Reading a minibinder for ATG10, one substitution at a time

The target is ubiquitin-like-conjugating enzyme ATG10, from Siluroidei.

Target sequence: MMASGEESNISSYYLDEKAFHLCCKLFLQHSGVIRDGWSWAEVKGGEEGYIKKTAIMPGRFCSLLNHNADDKMSALTQADELDDEAAAACTVCESQVLMHYEYHVLYSFSHQVPILYFRASTLDGQPLSLDEVWINIHPNYRQRLLQGPWDTLTQQEHPLLGQPFFMLHPCHTEELMRPLIIMADAKKRKVNYIATWLSVVGPVVGLDVPLSYHTALTAPN

Starting minibinder, the first parent sequence: SFFYLLKLFFEDYKESIGDEKESNKYLKTIAKLLEFMTGIKVPESELRKILDGFSFEEFVNFFFNQ

Co-folded model of the target and the binder:
Amino acid sequence: MMASGEESNISSYYLDEKAFHLCCKLFLQHSGVIRDGWSWAEVKGGEEGYIKKTAIMPGRFCSLLNHNADDKMSALTQADELDDEAAAACTVCESQVLMHYEYHVLYSFSHQVPILYFRASTLDGQPLSLDEVWINIHPNYRQRLLQGPWDTLTQQEHPLLGQPFFMLHPCHTEELMRPLIIMADAKKRKVNYIATWLSVVGPVVGLDVPLSYHTALTAPN
Amino acid sequence: SFFYLLKLFFEDYKESIGDEKESNKYLKTIAKLLEFMTGIKVPESELRKILDGFSFEEFVNFFFNQ
């Protein structure tokens, strides 16, 4: 008899819906303690929902319409590859503006992992285009996105709201998370899947996860 | 707190340096995080040299500093 039981069905670290809800509950309990703005949102019918957070963050806006003339942001590097005319227009004066980001974490039954959806707007409610979201992605992450700029960030219909949101593509999530969970388990660290996952993917789009999510959730009992 | 998680795995790697089988597990995990965040694929032998010889700050500066 072959040794077929050794590893053929052991390594799944997909998240089932009940585990997703438990991770969200624990995540929200800690959010309530530190008051960083996460909440549960239910959709009509009551049985489906997601965690969400809104944040106001500074952003770069390469536009002649919205420059503060005295802004000393001339030290900002040109984050985008630009042609000569676009580069000249963009580098004359860049202003930092405040933007609303709204982040939603949903469970995907088809991928069996969480998915990050978000949308962004100016404070007066003007939605950002994908290009405007792009210029606000931290330079450390852009080279990965340039090699396949539409394979990790796309615009999709929100599965519960039916409205356009940006989405971080979930197809590599299990592959990414598997070693993180295995290594934490080997060290007997209790981890919250949502907190760990958001700490890895969230920074790409400006979402910060405070350190205390990990220290509180990994405390020995 | 991405860098916190990365630091945890970096320290796990350093604690495992006498055990090549165990340290390889952490090396592969760190390599995957680097590829995810930067798009850079580093050969395992090269990454091992970097991890063995660098502090965490030197490692982060090497891969993430502009």

Every structure here, and every gain, loss or tie, is a computed estimate, not a measurement.

1. Phe36, on the binder's helix 2, touches the target's Arg144, Leu176, Val200 and Val201, and its backbone hydrogen-bonds to Arg144. Would the Phe36 to Met variant be a stronger or a weaker candidate for binding the target?
Result: Weaker, it seems, by prediction; the parent sequence stays. Met36 reaches the target's Trp150 and Leu176 but loses Arg144 and both valines. A likely reason is that a flexible thioether chain replaces the flat aromatic ring less well here.

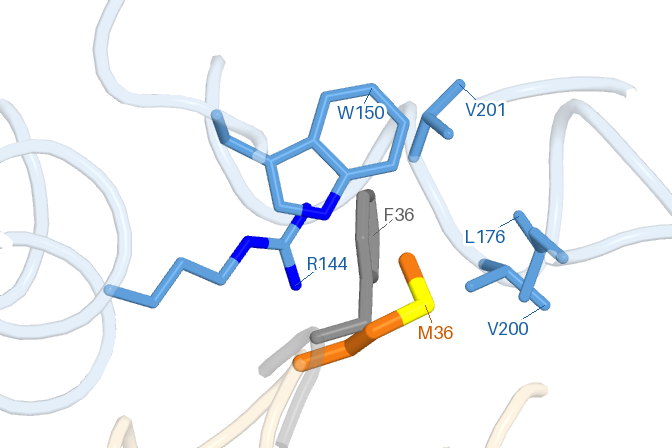
Phe36 to Met, with the old side chain in gray, the new one in orange and the target's Arg144, Trp150, Leu176, Val200 and Val201 in blue. Each close-up shows one of several predicted models, with close polar atoms joined by dashes; the text follows the consensus of the predictions, so the two can differ.

2. On helix 1, Leu8 lightly brushes the target's Arg189 and Glu15 forms a salt bridge, a pairing of opposite charges, with Lys187. Phe64, on helix 4, has no steady target contact. Say whether Leu8 to Glu, Glu15 to Lys and Phe64 to His together hurt or help the binder's binding to the target.
Result: Hurts, and badly, in the prediction; the parent sequence stays. The model finds no dependable placement for this variant, so its new contacts can't be read. Lys15 would face Lys187 with like charge, a plausible part of the trouble, though the three substitutions aren't separated.

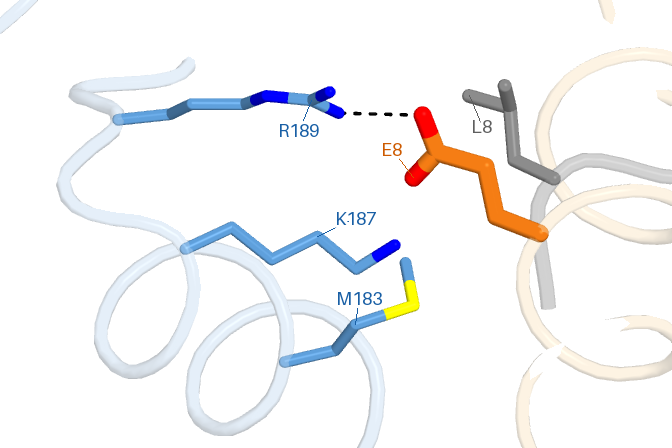
Leu8 to Glu, near the target's Met183, Lys187 and Arg189.

3. Ser1, in the binder's opening loop, hydrogen-bonds to the target's Ser199, His214 and the backbone of Val209. Asp12 touches Lys187 and forms a salt bridge with Arg189, while Lys25, on helix 2, lies against Met183. If we introduced Ser1 to Asn, Asp12 to Ser and Lys25 to Arg, should we expect the binder to improve?
Result: No, expect a steep decline, according to the model; the parent sequence stays. Again no trustworthy placement emerges. Ser12 has no charge to offer Arg189, which may contribute, but the round can't assign blame.

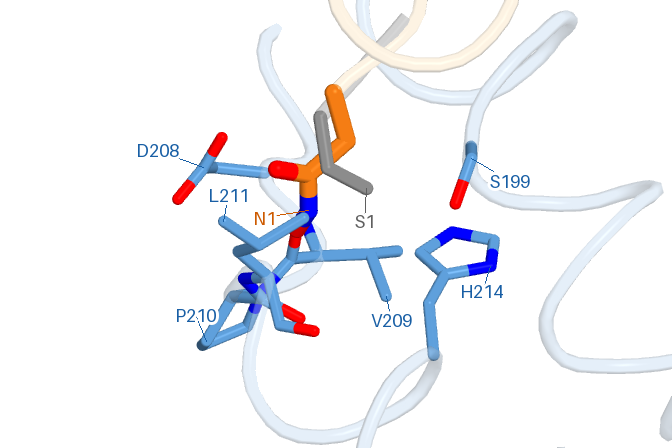
Ser1 to Asn, with the target's Ser199, Asp208, Val209, Pro210, Leu211 and His214.

4. Gly39, in the loop after helix 2, makes only faint contact with the target's Arg144 and Gln147. If we swap in the Gly39 to Tyr variant, does the binder hold onto the target any differently?
Result: Yes, it is predicted to lose hold; the parent sequence stays. Tyr39 actually gains contacts, lying against Gln143 and Arg144 and hydrogen-bonding to their backbones. Meanwhile Ser1 loses its hydrogen bond to His214. Perhaps the bulky ring disturbs the fit elsewhere, but the contacts don't settle it.

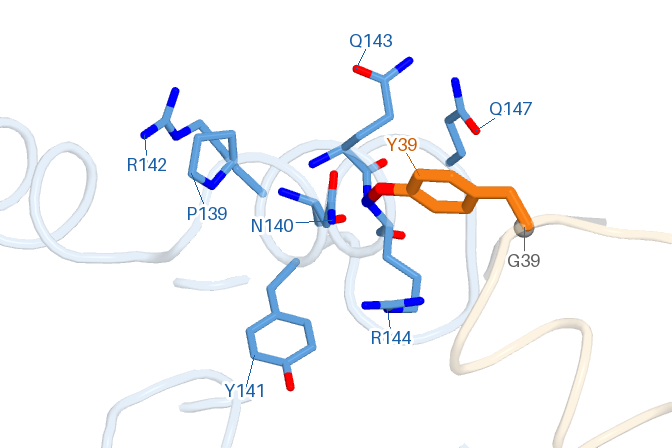
Gly39 to Tyr, with the old binder laid onto the new pose, beside the target's Pro139, Asn140, Tyr141, Arg142, Gln143, Arg144 and Gln147.

5. This round combines Thr29 to Ile, Phe36 to Tyr and Phe59 to Leu. Thr29 rests on the target's Pro179, Phe36 has the contacts described in round 1, and Phe59, on helix 4, has no steady target contact. Would this variant be a stronger or a weaker candidate for binding the target?
Result: Neither; it seems equivalent in the prediction, and the parent sequence stays. Ile29 adds Met183, and Tyr36 keeps the old contacts while adding a hydrogen bond to Asp151. Phe9 loses Met183, which may offset part of that gain.

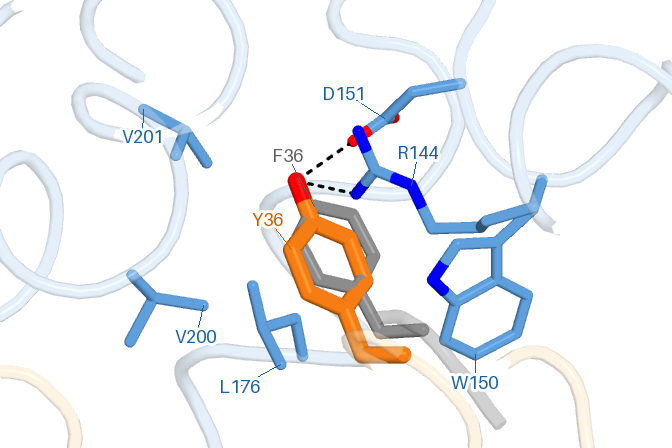
Phe36 to Tyr, with the target's Arg144, Trp150, Asp151, Leu176, Val200 and Val201.

6. Three helix 2 residues change together: Tyr26 to Arg, Lys32 to Gln and Met37 to Glu. Tyr26 touches the target's Met183 and Lys187, Lys32 forms a salt bridge with Glu175, and Met37 lies against Tyr141. Say whether this set hurts or helps the binder's binding to the target.
Result: Hurts, by a wide margin in the model; the parent sequence stays. No reliable placement survives. Gln32 cannot form the charge pair with Glu175, and Arg26 would bring positive charge near Lys187; either could matter, but neither is isolated.

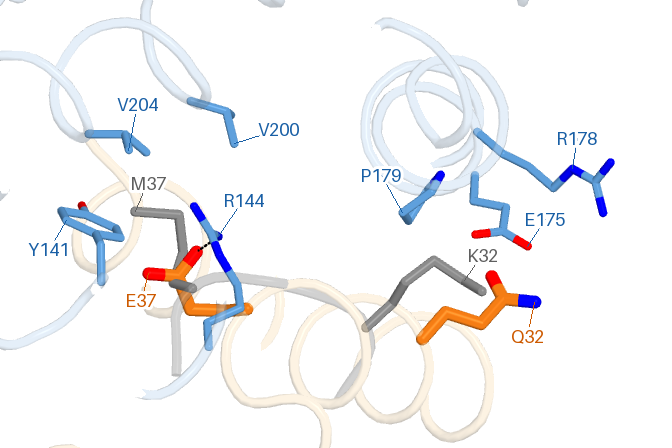
Met37 to Glu and Lys32 to Gln, with the target's Tyr141, Arg144, Glu175, Arg178, Pro179, Val200 and Val204.

7. Glu35, on helix 2, only grazes the target's Arg144. If we introduced Glu35 to Pro, should we expect the binder to improve?
Result: No, expect a decline, the prediction says; the parent sequence stays. Pro35 grazes Arg144 just as before, so the contact itself explains nothing. Proline lacks the backbone hydrogen that helices use for their internal hydrogen bonds, so a strained helix 2 is a reasonable suspicion.

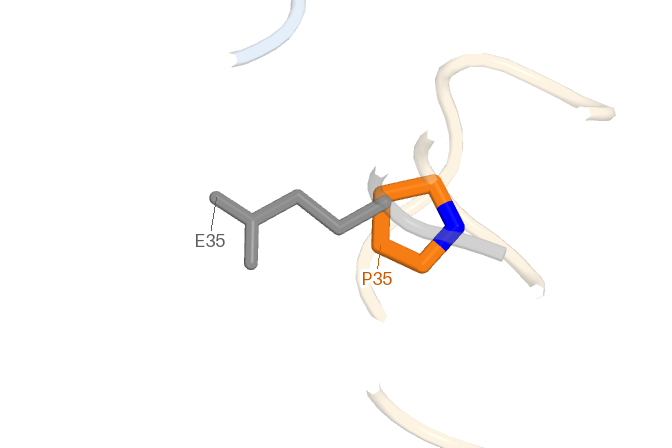
Glu35 to Pro, where no target residue is close enough to be drawn.

8. Ser1 to Tyr, Phe2 to Asp and Leu5 to Ile rework the binder's first turn. Ser1 hydrogen-bonds to the target's Ser199, His214 and Val209 backbone, Phe2 sits on Val200, and Leu5 touches Thr196 and His214. If we swap in this variant, does the binder hold onto the target any differently?
Result: Yes, it is expected to lose hold; the parent sequence stays. Tyr1 turns to His138, Asn140 and Tyr141, Ile5 meets Leu180 and Val200, and Asp2 has only a slight contact with Val209. A charged side chain is probably a poor replacement for Phe2 beside a valine, though the effects are pooled.

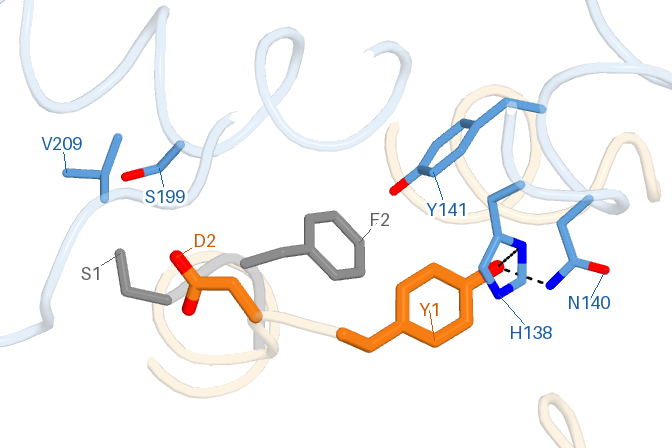
Ser1 to Tyr and Phe2 to Asp, with the old binder laid onto the new pose, near the target's His138, Asn140, Tyr141, Ser199 and Val209.

9. Leu5 to Val and Phe9 to Gln fall on helix 1, and Met37 to Arg on helix 2. Leu5 touches the target's Thr196 and His214, Phe9 covers Leu180 and Met183, and Met37 lies on Tyr141. Would this variant be a stronger or a weaker candidate for binding the target?
Result: Stronger, it seems, by prediction; all three substitutions carry forward into a new parent sequence. Val5 and Gln9 both touch Leu180, and Arg37 keeps Tyr141 while adding a hydrogen bond to it. Phe36 also gains Tyr141. That polar link may help, but the credit is shared.

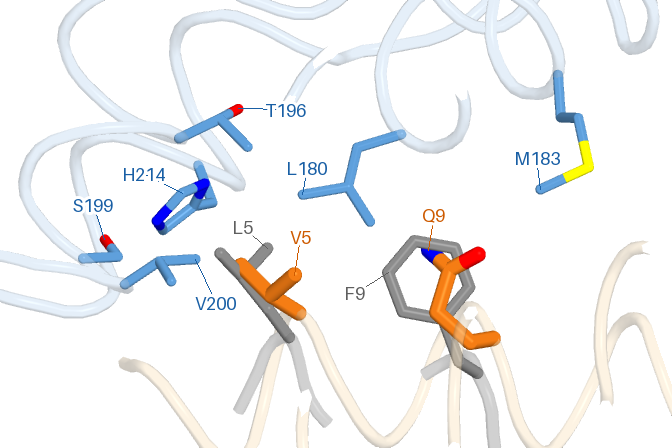
Leu5 to Val and Phe9 to Gln, with the target's Leu180, Met183, Thr196, Ser199, Val200 and His214.

10. Next come Asp12 to Leu, Lys28 to Gln and Lys32 to Met. Asp12 now forms salt bridges with both Lys187 and Arg189 of the target, Lys28 has no steady contact, and Lys32 only skims Glu175. Say whether this set hurts or helps the binder's binding to the target.
Result: Hurts, according to the model; the parent sequence stays. Leu12 still touches Lys187 but, being uncharged, loses both salt bridges, a likely cost. Met32 gains Trp150 and Leu176. Elsewhere, Glu15 loses its salt bridge, Thr29 loses Met183 and Phe36 loses Leu176.

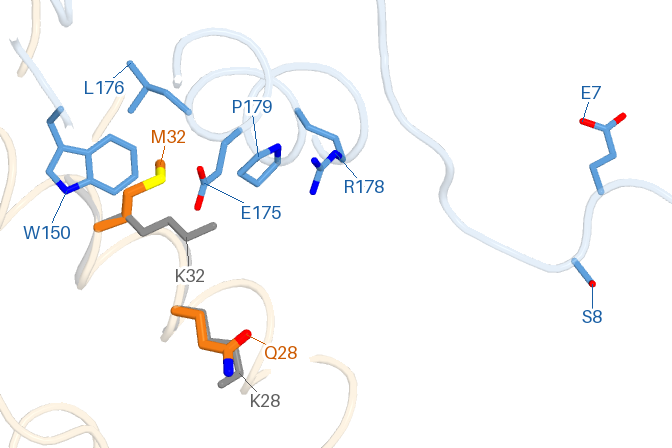
Lys32 to Met and Lys28 to Gln, with the target's Glu7, Ser8, Trp150, Glu175, Leu176, Arg178 and Pro179.

11. Gln9 touches the target's Leu180, Glu15 forms a salt bridge with Lys187, and Thr38, near the end of helix 2, just meets Asn140. If we introduced Gln9 to Arg, Glu15 to Arg and Thr38 to Ser, should we expect the binder to improve?
Result: No, expect a sharp decline in the prediction; the parent sequence stays. The model can't place this variant dependably. Arg15 would set positive charge against Lys187, a plausible contributor among three.

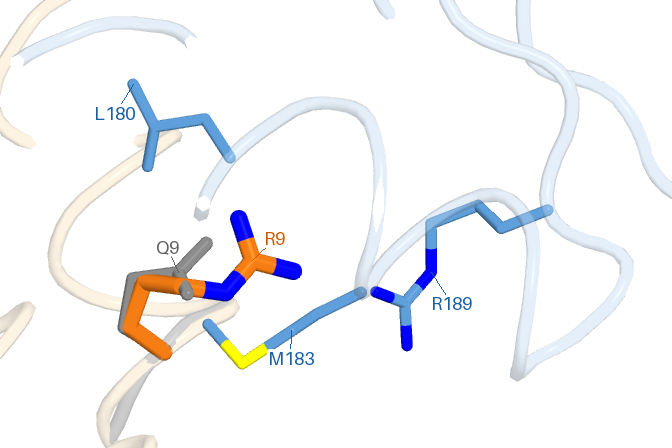
Gln9 to Arg, with the variant laid onto the earlier design's pose, near the target's Leu180, Met183 and Arg189.

12. Thr38 is tested alone this time; its contact with the target's Asn140 is slight. If we swap in the Thr38 to Pro variant, does the binder hold onto the target any differently?
Result: Yes, it is modelled as losing hold; the parent sequence stays. Pro38 meets Asn140 as lightly as Thr38 did, but nearby Phe36 loses Tyr141. Proline's restricted backbone may shift this end of the helix.

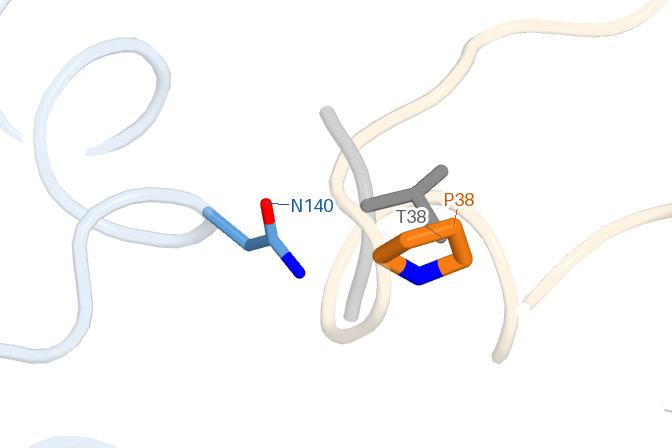
Thr38 to Pro, with the target's Asn140.

13. Phe2 to Val, Phe36 to Tyr and Asn61 to Asp are made together. Phe2 has a light touch on the target's Ser199 and Val200; Phe36 spans Tyr141, Arg144, Leu176, Val200, Val201 and Val204; Asn61, on helix 4, has no steady contact. Would this variant be a stronger or a weaker candidate for binding the target?
Result: Stronger, it seems, in the computed ranking; all three carry forward. Val2 settles on Pro203, a sensible nonpolar pairing. Tyr36 keeps its backbone hydrogen bond to Arg144 but gives up Tyr141 and Val204. New backbone hydrogen bonds join Ser1 to Asp208 and Phe64 to Asn140, and Lys32 touches Glu175. No single substitution earns the credit.

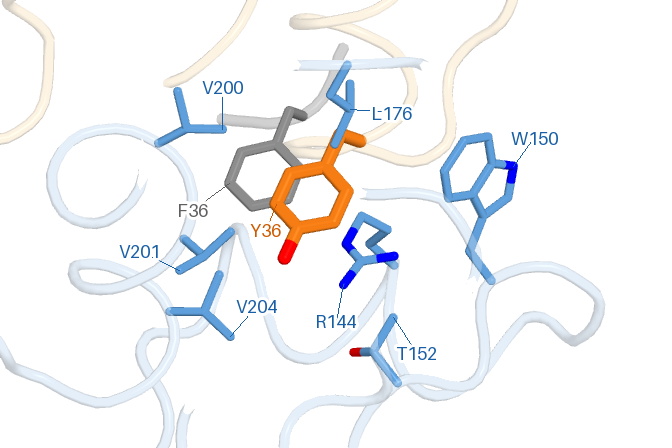
Phe36 to Tyr, with the target's Arg144, Trp150, Thr152, Leu176, Val200, Val201 and Val204.

14. Leu8, on helix 1, now lies against the target's Arg189. Say whether Leu8 to Val hurts or helps the binder's binding to the target.
Result: Helps, by prediction; Val8 carries forward. The smaller side chain has only a faint contact with Arg189. Losing a greasy contact with a charged residue may cost little, but the contacts don't explain the gain.

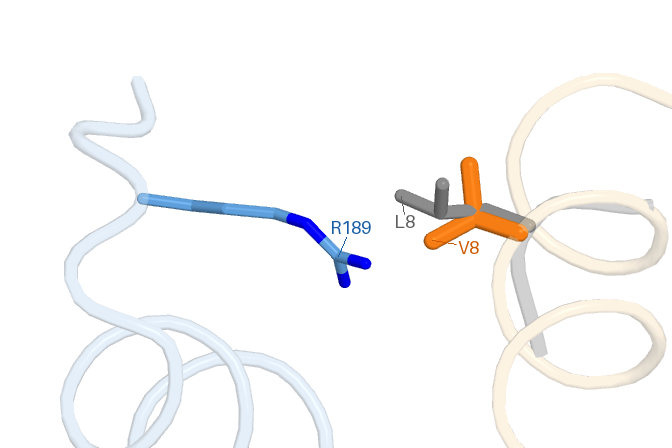
Leu8 to Val, with the target's Arg189.

15. Ser1 to Asn, Asp12 to Glu and Phe64 to Gly come next. Ser1 touches the target's Leu211 and makes backbone hydrogen bonds to Asp208 and Val209; Asp12 bridges Lys187 and Arg189; Phe64's backbone hydrogen-bonds to Asn140. If we introduced this set, should we expect the binder to improve?
Result: No, expect a decline, the model suggests; the parent sequence stays. Glu12 keeps both salt bridges, as its matching charge allows. Asn1 exchanges Asp208 for Ser199, and Gly64 loses steady contact. Val2 also loses Pro203 and Glu15 its salt bridge, despite small gains by Val8, Lys25 and Thr29. These losses may outweigh the gains.

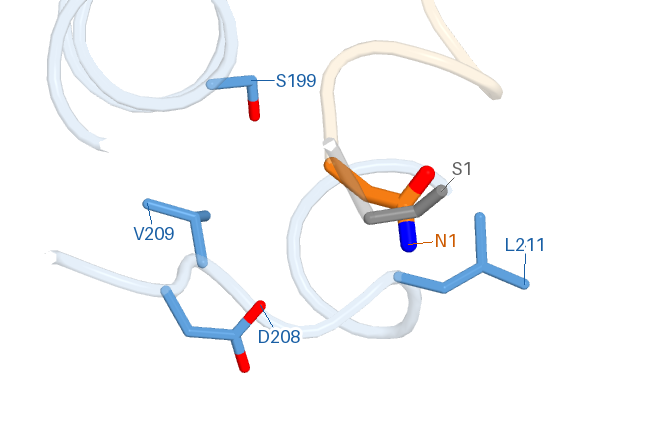
Ser1 to Asn, with the target's Ser199, Asp208, Val209 and Leu211.

16. Val2 sits on the target's Pro203, Tyr36 covers Leu176, Val200 and Val201, and Arg37 touches and hydrogen-bonds to Tyr141. If we swap in the Val2 to Asp, Tyr36 to Trp and Arg37 to Ala variant, does the binder hold onto the target any differently?
Result: Yes, it is predicted to lose hold; the parent sequence stays. Trp36 gains Val204 and hydrogen bonds with Arg144 and Val200, yet Ala37 keeps only the touch on Tyr141. Asp2 hydrogen-bonds to His138 but sits near Asp208, where like charges probably repel. Phe64 loses Asn140.

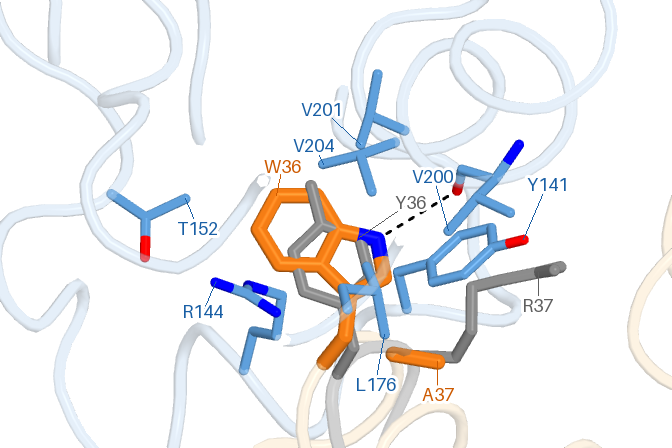
Tyr36 to Trp and Arg37 to Ala, with the target's Tyr141, Arg144, Thr152, Leu176, Val200, Val201 and Val204.

17. The set is Gln9 to Leu, Tyr13 to Phe and Ser23 to Ala. Gln9 touches the target's Leu180; Tyr13 and Ser23 have no steady target contact. Would this variant be a stronger or a weaker candidate for binding the target?
Result: Weaker, it seems, and by a large predicted margin; the parent sequence stays. Leu9 still touches Leu180. The opening loop gains backbone hydrogen bonds to Ser199, while Ser1 loses Leu211, Val2 loses Pro203 and Val5 loses Val200. Those lost nonpolar contacts may matter, but they don't clearly explain so large a drop.

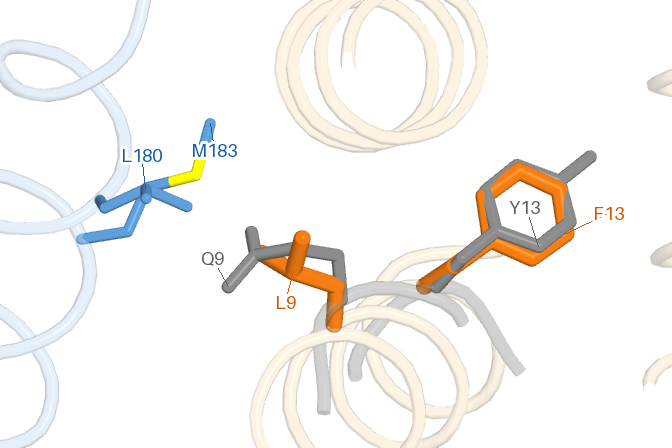
Gln9 to Leu and Tyr13 to Phe, with the target's Leu180 and Met183.

The overall best is the parent sequence set in round 14, carrying Val2, Val5, Val8, Gln9, Tyr36, Arg37 and Asp61. It is predicted to be far better than the start.

Final sequence: SVFYVLKVQFEDYKESIGDEKESNKYLKTIAKLLEYRTGIKVPESELRKILDGFSFEEFVDFFFNQ

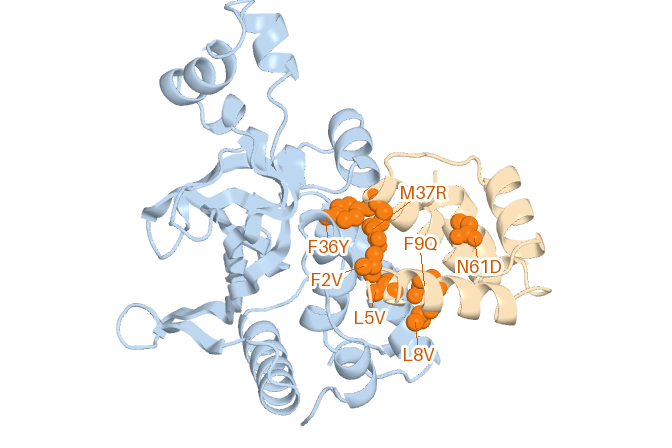
The whole final complex, with the target in pale blue, the binder in pale orange and the side chains that differ from the start as orange spheres.

What this target wants from a binder

The predictions favor a nonpolar center with charged edges. Position 36 carries much of that center, against the target's Leu176, Val200 and Val201. It favors an aromatic side chain: Met loses on its own, Tyr appears in a tied set and a winning one, and Trp appears only in a losing set. At position 2, small, nonpolar Val suits Pro203, while both sets with Asp lose. Val at position 5 sits in a winning set, beside Leu180 and Val200.

At the edge, the target's Lys187 and Arg189 call for acids. Keep Asp12 and Glu15; every set replacing either one fares worse, though always alongside other changes. Arg37 suits Tyr141, while sets with Glu or Ala there lose. Gln9 looks preferable to Arg or Leu, with the same caution about shared effects. Val8 is the clearest small gain in side-chain economy, since it was tested alone.

Avoid proline at positions 35 and 38 of helix 2, and Tyr at position 39: each is predicted to weaken binding by itself. Above all, more contacts don't guarantee a better design, as Tyr39 shows.